# Varying a minibinder against a DUF1636 protein

The target is a DUF1636 domain-containing protein from Burkholderiales.

Target sequence: MTTEVLVCVTCRAAEASREAPRAGRLLFEAIQEKAFCDELPLTVRPIECMSGCSRSCTVAFQAPGKHSYLFGDLVADKDSIKQILDCAQLHATSGDGLLPRDKRPERLQNGLIARLPAPLS

Starting binder: GNDRRLRRLRREAKRVSKRAKKALYRMLRGPEPVETELTRKELERVARILRKVFGKEAEIDIKSKHLAILRRKDGNEVIVEIV

Here is the predicted structure of the unmutated complex.
């Protein structure tokens, strides 16, 4: 089973006009494109609002049998996209999915909203 | 759906360049036109993959020896400079 990268597609940047594309949608499309182009063994999926819009943009990692993570305060720029995918690959190669703060890329160190244990089977 | 086509594109596109993969992805997802550069050999591979994945929905329109337009129903479009 591969790590799923869930991107909230309904969030807007704090200053964005209501007519602008949603920042979460832009981030999702960029992440999925890069994962496709780089042939990363990850599943990127859109997800509706997780009530994290004050901490937008938000991304979650999950996989069967692993800790799940919800990150906020992310942006749709090239460095963030790379670091999100690098961190997702760390999650994919970790047996239990734990991601110590100092092992995460910089953009994913301080914005952790939640860490959940693996669900009981 | 698009998830099934994305999986097929991943399978079909394993041996093409990153810029060819970008063109293929944008045919699947992007409503906004994108411009890219492909060699004639890369364009030929992209065209074969587009026919396999999208069938009649994909149109490959060679405008000149230096320009092609890859188009999908509903306005998905990739403008290719043939290098």
């Amino acid at each position: 089973m591969t790590t799923e990268v869930l991107v909230c597609v309904t969030c807007r940047a704090a200053e964005a006009s209501r007519e602008a594309p949603r920042a979460g949608r832009l981030l999702f499309e960029a992440i999925q494109e890069k994962a496709f182009c780089d042939e990363l063994p990850l599943t990127v999926r859109p997800i509706e609002c997780m009530s994290g819009c004050s901490r937008s943009c938000t991304v979650a990692f999950q996989a069967p049998g692993k800790h799940s993570y919800l990150f906020g305060d992310l942006v749709a720029d090239k460095d963030s996209i790379k670091q999100i995918l690098d961190c997702a690959q760390l999650h994919a190669t970790s047996g239990d999915g734990l991601l110590p703060r100092d092992k995460r890329p910089e953009r994913l160190q301080n914005g952790l909203i939640a860490r959940l244990p693996a669900p009981l089977s | 759906g698009n998830d099934r086509r994305l999986r097929r594109l991943r399978r079909e596109a394993k041996r093409v360049s990153k810029r060819a993969k970008k063109a293929l992805y944008r045919m699947l997802r992007g409503p906004e036109p994108v411009e890219t550069e492909l060699t004639r050999k890369e364009l030929e591979r992209v065209a074969r993959i587009l026919r396999k994945v999208f069938g009649k929905e994909a149109e490959i329109d060679i405008k000149s020896k230096h320009l092609a337009i890859l188009r999908r129903k509903d306005g998905n479009e990739v403008i290719v400079e043939i290098v």

Every structure here, and every gain or loss in binding, is a computed estimate rather than a measurement.

## Round 1: R15→G

What happens when an arginine in the loop between the binder's first two helices becomes glycine?

Result: Predicted binding is improved. R15 has no lasting contact with the target, whereas G15 hydrogen-bonds to target E39 through its backbone. Glycine allows unusual backbone angles, which may help the loop make this bond. This variant becomes the parent, the design that further substitutions build on.

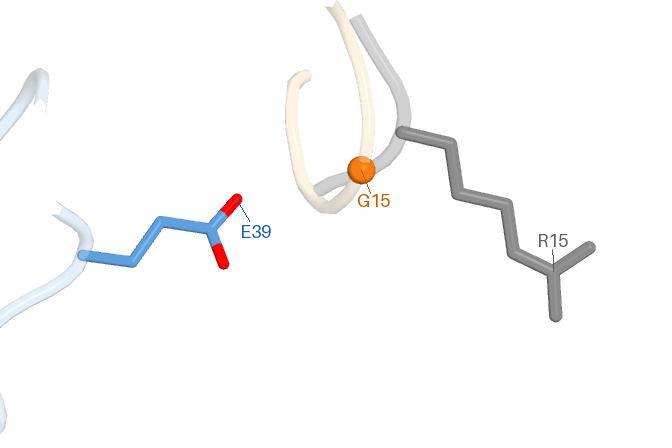
R15→G near target E39, with the old side chain in gray, the new residue in orange and the target's residues in blue. In every panel, a dashed line is a polar contact in that particular model; the text follows the consensus of the predictions, so the two can differ.

## Round 2: Y25→S

How does serine compare with tyrosine at position 25, in the binder's second helix?

Result: Predicted binding is greatly reduced, so the parent stays. Y25 hydrogen-bonds to target E29 and Q32 and lies against Q32, E33 and F36. Serine keeps only the F36 contact, probably because it is too short to reach the others. A new salt bridge from binder R29 to target E33 does not make up the difference.

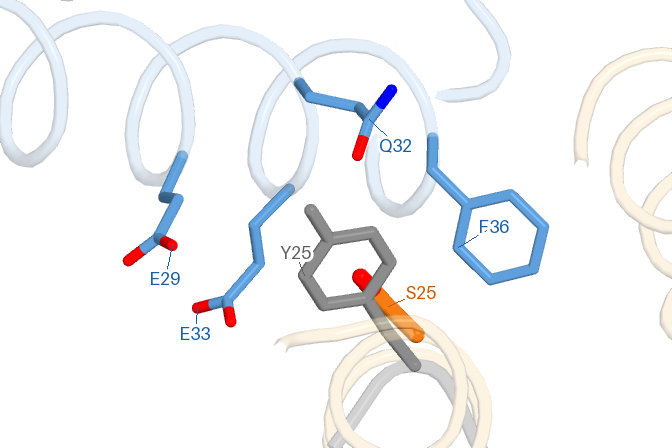
Y25→S with target E29, Q32, E33 and F36.

## Round 3: K18→G + K21→M

What if two lysines in the binder's second helix become glycine and methionine?

Result: The pair sharply reduces predicted binding and is dropped. In the parent, K18 forms a salt bridge with target D38, while K21 forms one with E39 and rests against F36 and C37. The variant cannot be placed reliably on the target. Losing positive charge beside an acidic patch is a likely cause, though glycine may also loosen the helix.

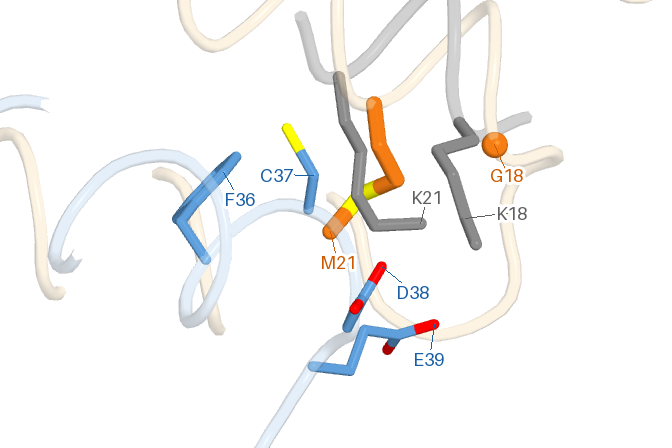
K18→G + K21→M with target F36, C37, D38 and E39.

## Round 4: L9→F

What does phenylalanine do in place of L9, in the binder's first helix?

Result: Predicted binding is reduced, and leucine stays. Both side chains sit against target F36, so the contacts alone do not explain the drop. The larger, flatter ring may fit the space less well.

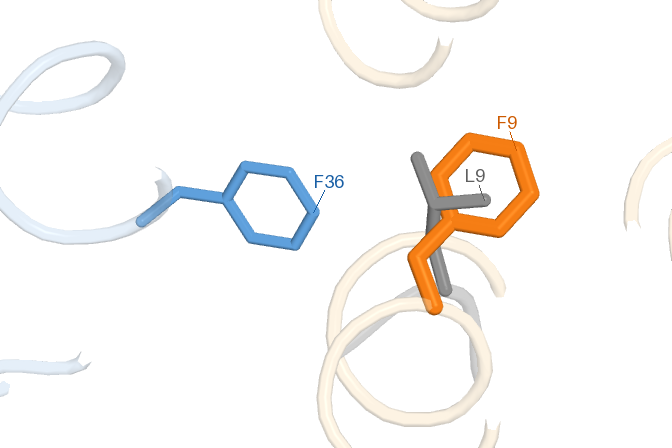
L9→F beside target F36.

## Round 5: V16→A + P31→Y

How does the binder respond to alanine and tyrosine at two loop positions?

Result: Together they improve predicted binding, and both enter the parent. Neither original residue holds a contact with the target. A16 only grazes target E39 and Y31 has no consistent partner, but binder K21 gains a hydrogen bond to the backbone of target C37. A subtle repositioning may be responsible, and neither substitution can be credited alone.

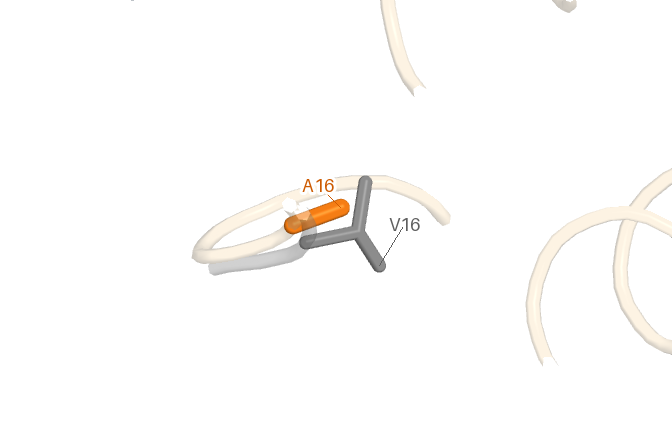
V16→A, with no target residue near enough to draw.

## Round 6: M27→F

What follows when a methionine in the binder's second helix becomes phenylalanine?

Result: Predicted binding is improved, and F27 is carried forward. Neither side chain engages the target steadily. However, binder L24 now meets target F36, and binder Y31 settles against target E29. The effect appears indirect, perhaps through a shift in the helix and the loop after it.

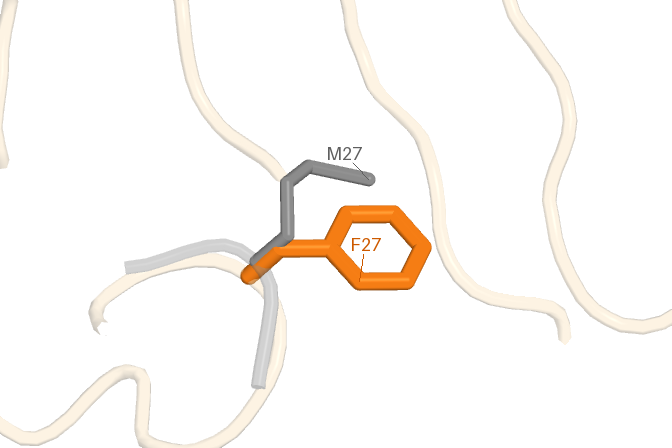
M27→F, with no target residue close enough to show.

## Round 7: R29→N + Y31→K

What do asparagine and lysine bring to the loop after the binder's second helix?

Result: They reduce predicted binding, and the parent stands. There, R29 forms a salt bridge with target E29, despite lying near the positive target R25, and Y31 contacts target E29 and hydrogen-bonds to E33. Their replacements only brush the target, and binder Y25 loses its hydrogen bonds to E29. The looser hold around E29 plausibly explains the drop.

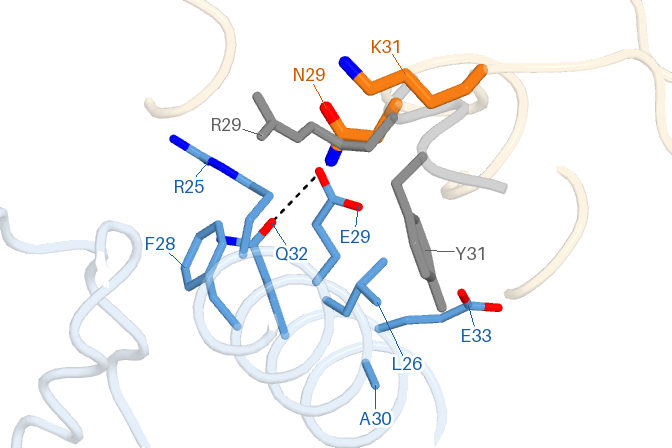
R29→N + Y31→K with target residues including R25, E29, Q32 and E33.

## Round 8: A13→F + Y31→S

What comes of enlarging A13 in the binder's first helix while shrinking loop residue Y31?

Result: Predicted binding is strongly reduced, so neither is kept. A13 lightly touches target F36 and E39, while F13 skims only E39. S31 gives up the tyrosine's contacts with target E29 and E33, and binder K21 loses its bond to the target C37 backbone. Either substitution, or both, could be responsible.

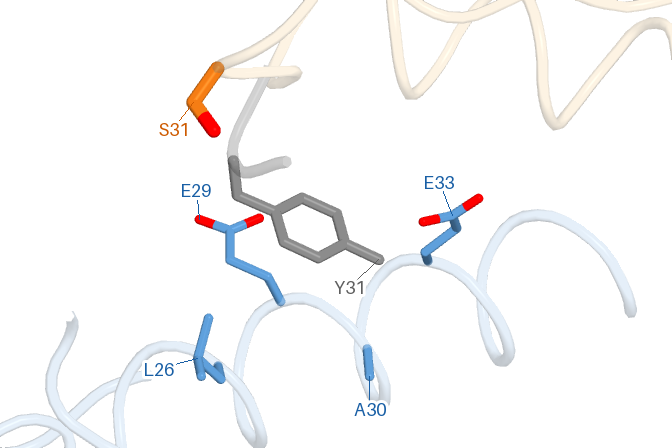
Y31→S with target L26, E29, A30 and E33.

## Round 9: L6→V + R10→I

How do valine and isoleucine fare in the binder's first helix?

Result: Predicted binding is greatly reduced, and the parent remains. Its L6 lies against target Q32 and F36, while R10 leans on F36 and hydrogen-bonds to the backbone of target L40. The variant has no dependable modelled position on the target. Isoleucine's side chain cannot hydrogen-bond, and both replacements are shorter and less favorable in helices, any of which might contribute.

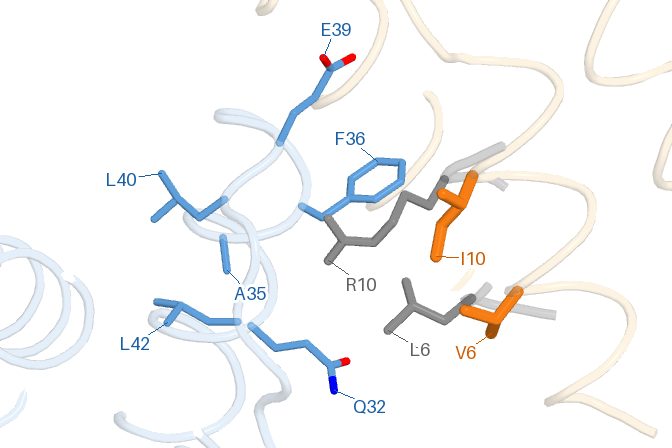
L6→V + R10→I with target residues including Q32, F36, E39 and L40.

## Round 10: Y25→W

What happens with a larger aromatic side chain at binder position 25?

Result: Tryptophan sharply reduces predicted binding and is not kept. It still covers target Q32, E33 and F36, but lacks tyrosine's hydrogen bonds to E29 and Q32. Binder L6 also loses target Q32, L24 loses F36, and R10 loses its bond to L40. The extra bulk may push the surfaces out of alignment.

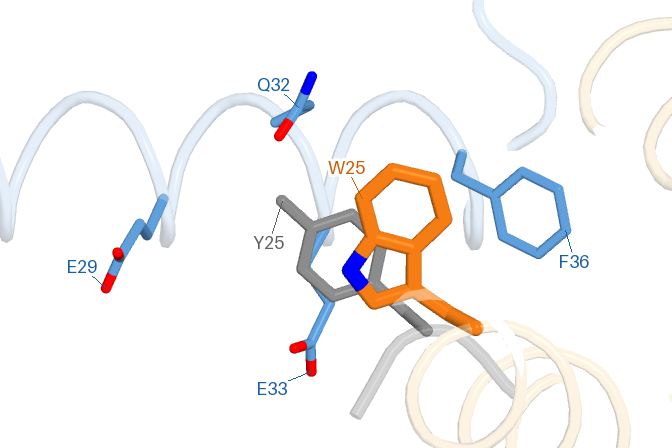
Y25→W with target E29, Q32, E33 and F36.

## Round 11: Y25→W + R29→N

What if that tryptophan comes with asparagine at binder loop position 29?

Result: Predicted binding is again far below the parent's, and the pair is dropped. W25 lacks the same hydrogen bonds, N29 gives up the salt bridge to target E29, and binder R10 loses its hold on target F36 and L40. Tryptophan alone already causes a large reduction, so asparagine's share is unclear.

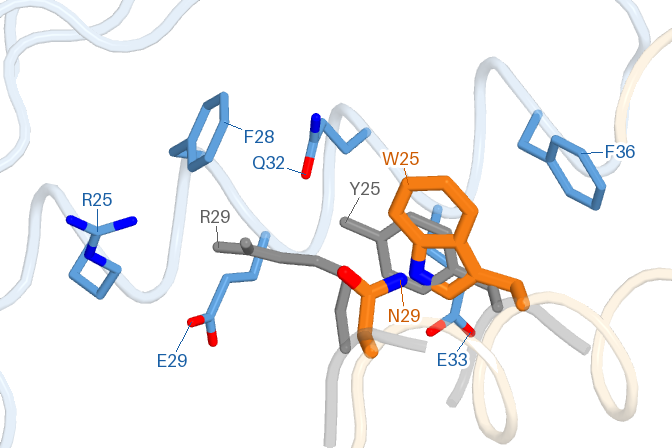
Y25→W + R29→N with target R25, F28, E29, Q32, E33 and F36.

## Round 12: L6→V

What does valine at binder position 6 do on its own?

Result: Predicted binding is strongly reduced, so L6 stays. Valine reaches target Q32 but no longer F36. Binder R10 picks up contacts with target E39, while binder Y25 and Y31 each loosen their hold on target E29. Leucine's extra length seems to help seat the binder around F36.

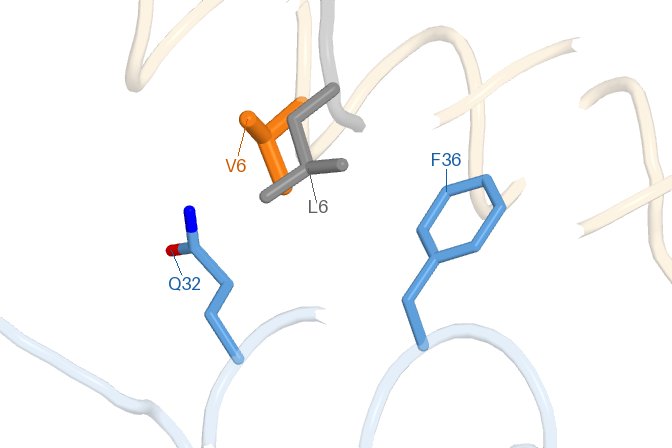
L6→V with target Q32 and F36.

## Round 13: R10→F + K21→W

How does the binder fare when a positive residue in each of its first two helices turns aromatic?

Result: Predicted binding is greatly reduced, and both substitutions are discarded. No reliable bound arrangement emerges. In the parent, R10 and K21 both flank target F36 and hydrogen-bond to the target backbone, and K21 pairs with E39. Aromatic rings offer nonpolar surface but probably cannot replace those flexible chains with charged tips.

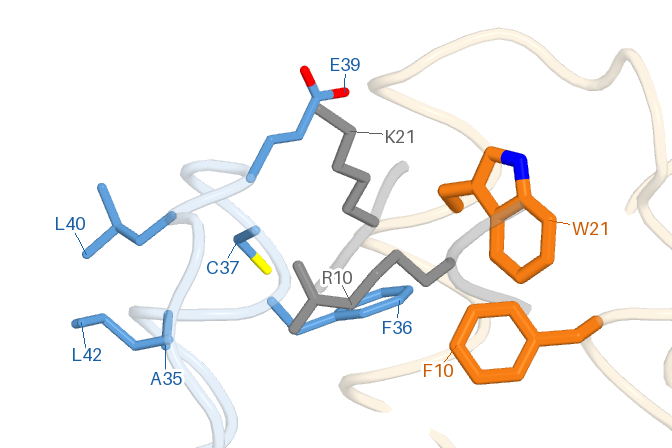
R10→F + K21→W with target residues including F36, C37, E39 and L40.

## Round 14: A13→M

What is the effect of methionine at position 13 in the binder's first helix?

Result: It reduces predicted binding by a wide margin, and alanine stays. M13 presses against target F36, which A13 only grazes, but binder K21 and L24 both lose contact with that ring. The longer side chain appears to crowd out its neighbors.

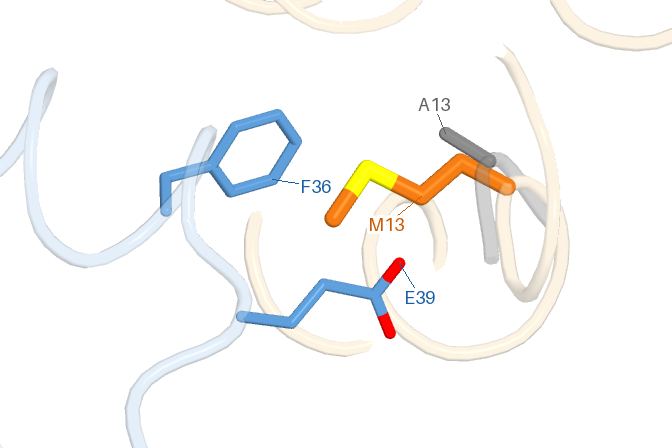
A13→M with target F36 and E39.

## Round 15: Y25→E

How does glutamate behave at binder position 25?

Result: Predicted binding is sharply reduced, so Y25 remains. The variant cannot be positioned on the target with confidence. Glutamate removes the ring that lies against target F36 and would put a negative charge near target E29 and E33, where repulsion is likely.

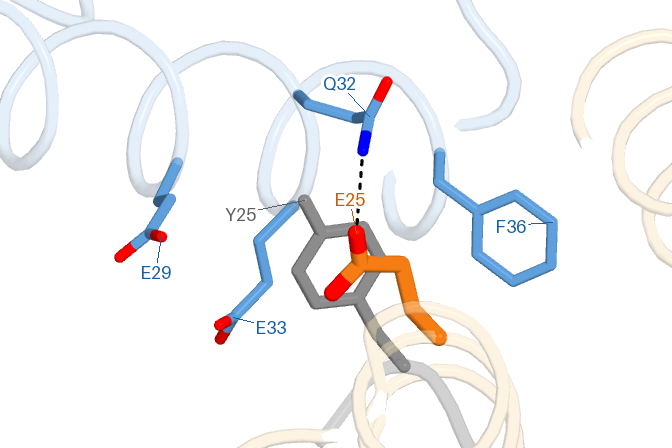
Y25→E with target E29, Q32, E33 and F36.

## Round 16: L9→W

What happens when binder L9 becomes tryptophan?

Result: Predicted binding is greatly reduced, and the parent is retained. W9 touches target F36 as leucine does, but binder L24 loses its contact there. Taken with L9→F, this suggests a tight space in which larger rings cost more.

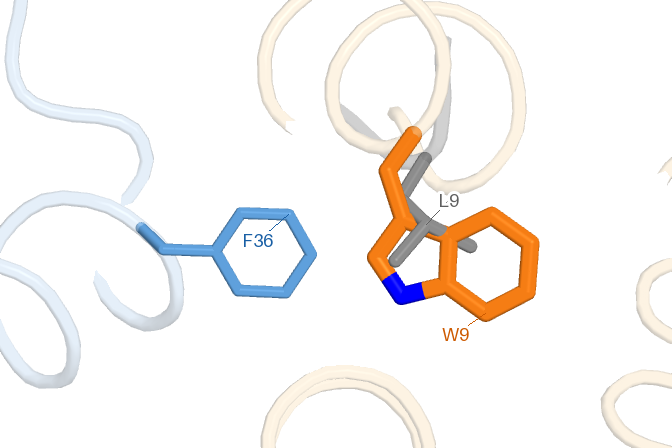
L9→W beside target F36.

## The final design: R15→G + V16→A + M27→F + P31→Y

The best design is the parent from round 6. Its predicted binding is greatly improved over the start, and its interface is modelled with confidence.

Final binder: GNDRRLRRLRREAKGASKRAKKALYRFLRGYEPVETELTRKELERVARILRKVFGKEAEIDIKSKHLAILRRKDGNEVIVEIV

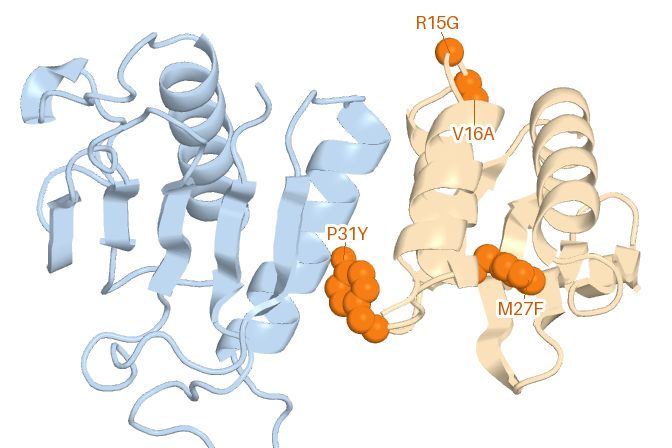
The final complex, with the target in pale blue, the binder in pale orange and the side chains that differ from the start as orange spheres.

## What this target wants from a binder

The predictions favor a binder that closely surrounds target F36, using leucines at 6, 9 and 24, the long chains of R10 and K21, and the ring of Y25. Tyrosine also hydrogen-bonds to target E29 and Q32, and it far outperforms serine, tryptophan and glutamate.

Around that center, they favor positive residues facing the target's acids: K18 with D38, K21 with E39, R26 with E33, and R29 with E29. Binder R10 and K21 also bond to the target backbone, and Y31 adds contacts with E29 and E33. Support for these roles comes from modelled contacts and paired substitutions, so their individual worth is uncertain. Glycine at binder position 15 and phenylalanine at 27 each improve predicted binding, the latter without a steady contact of its own.

On the binder, the predictions argue against shortening L6, adding bulk at 9 or 13, replacing Y25, or stripping positive charge from the face that meets target D38 and E39.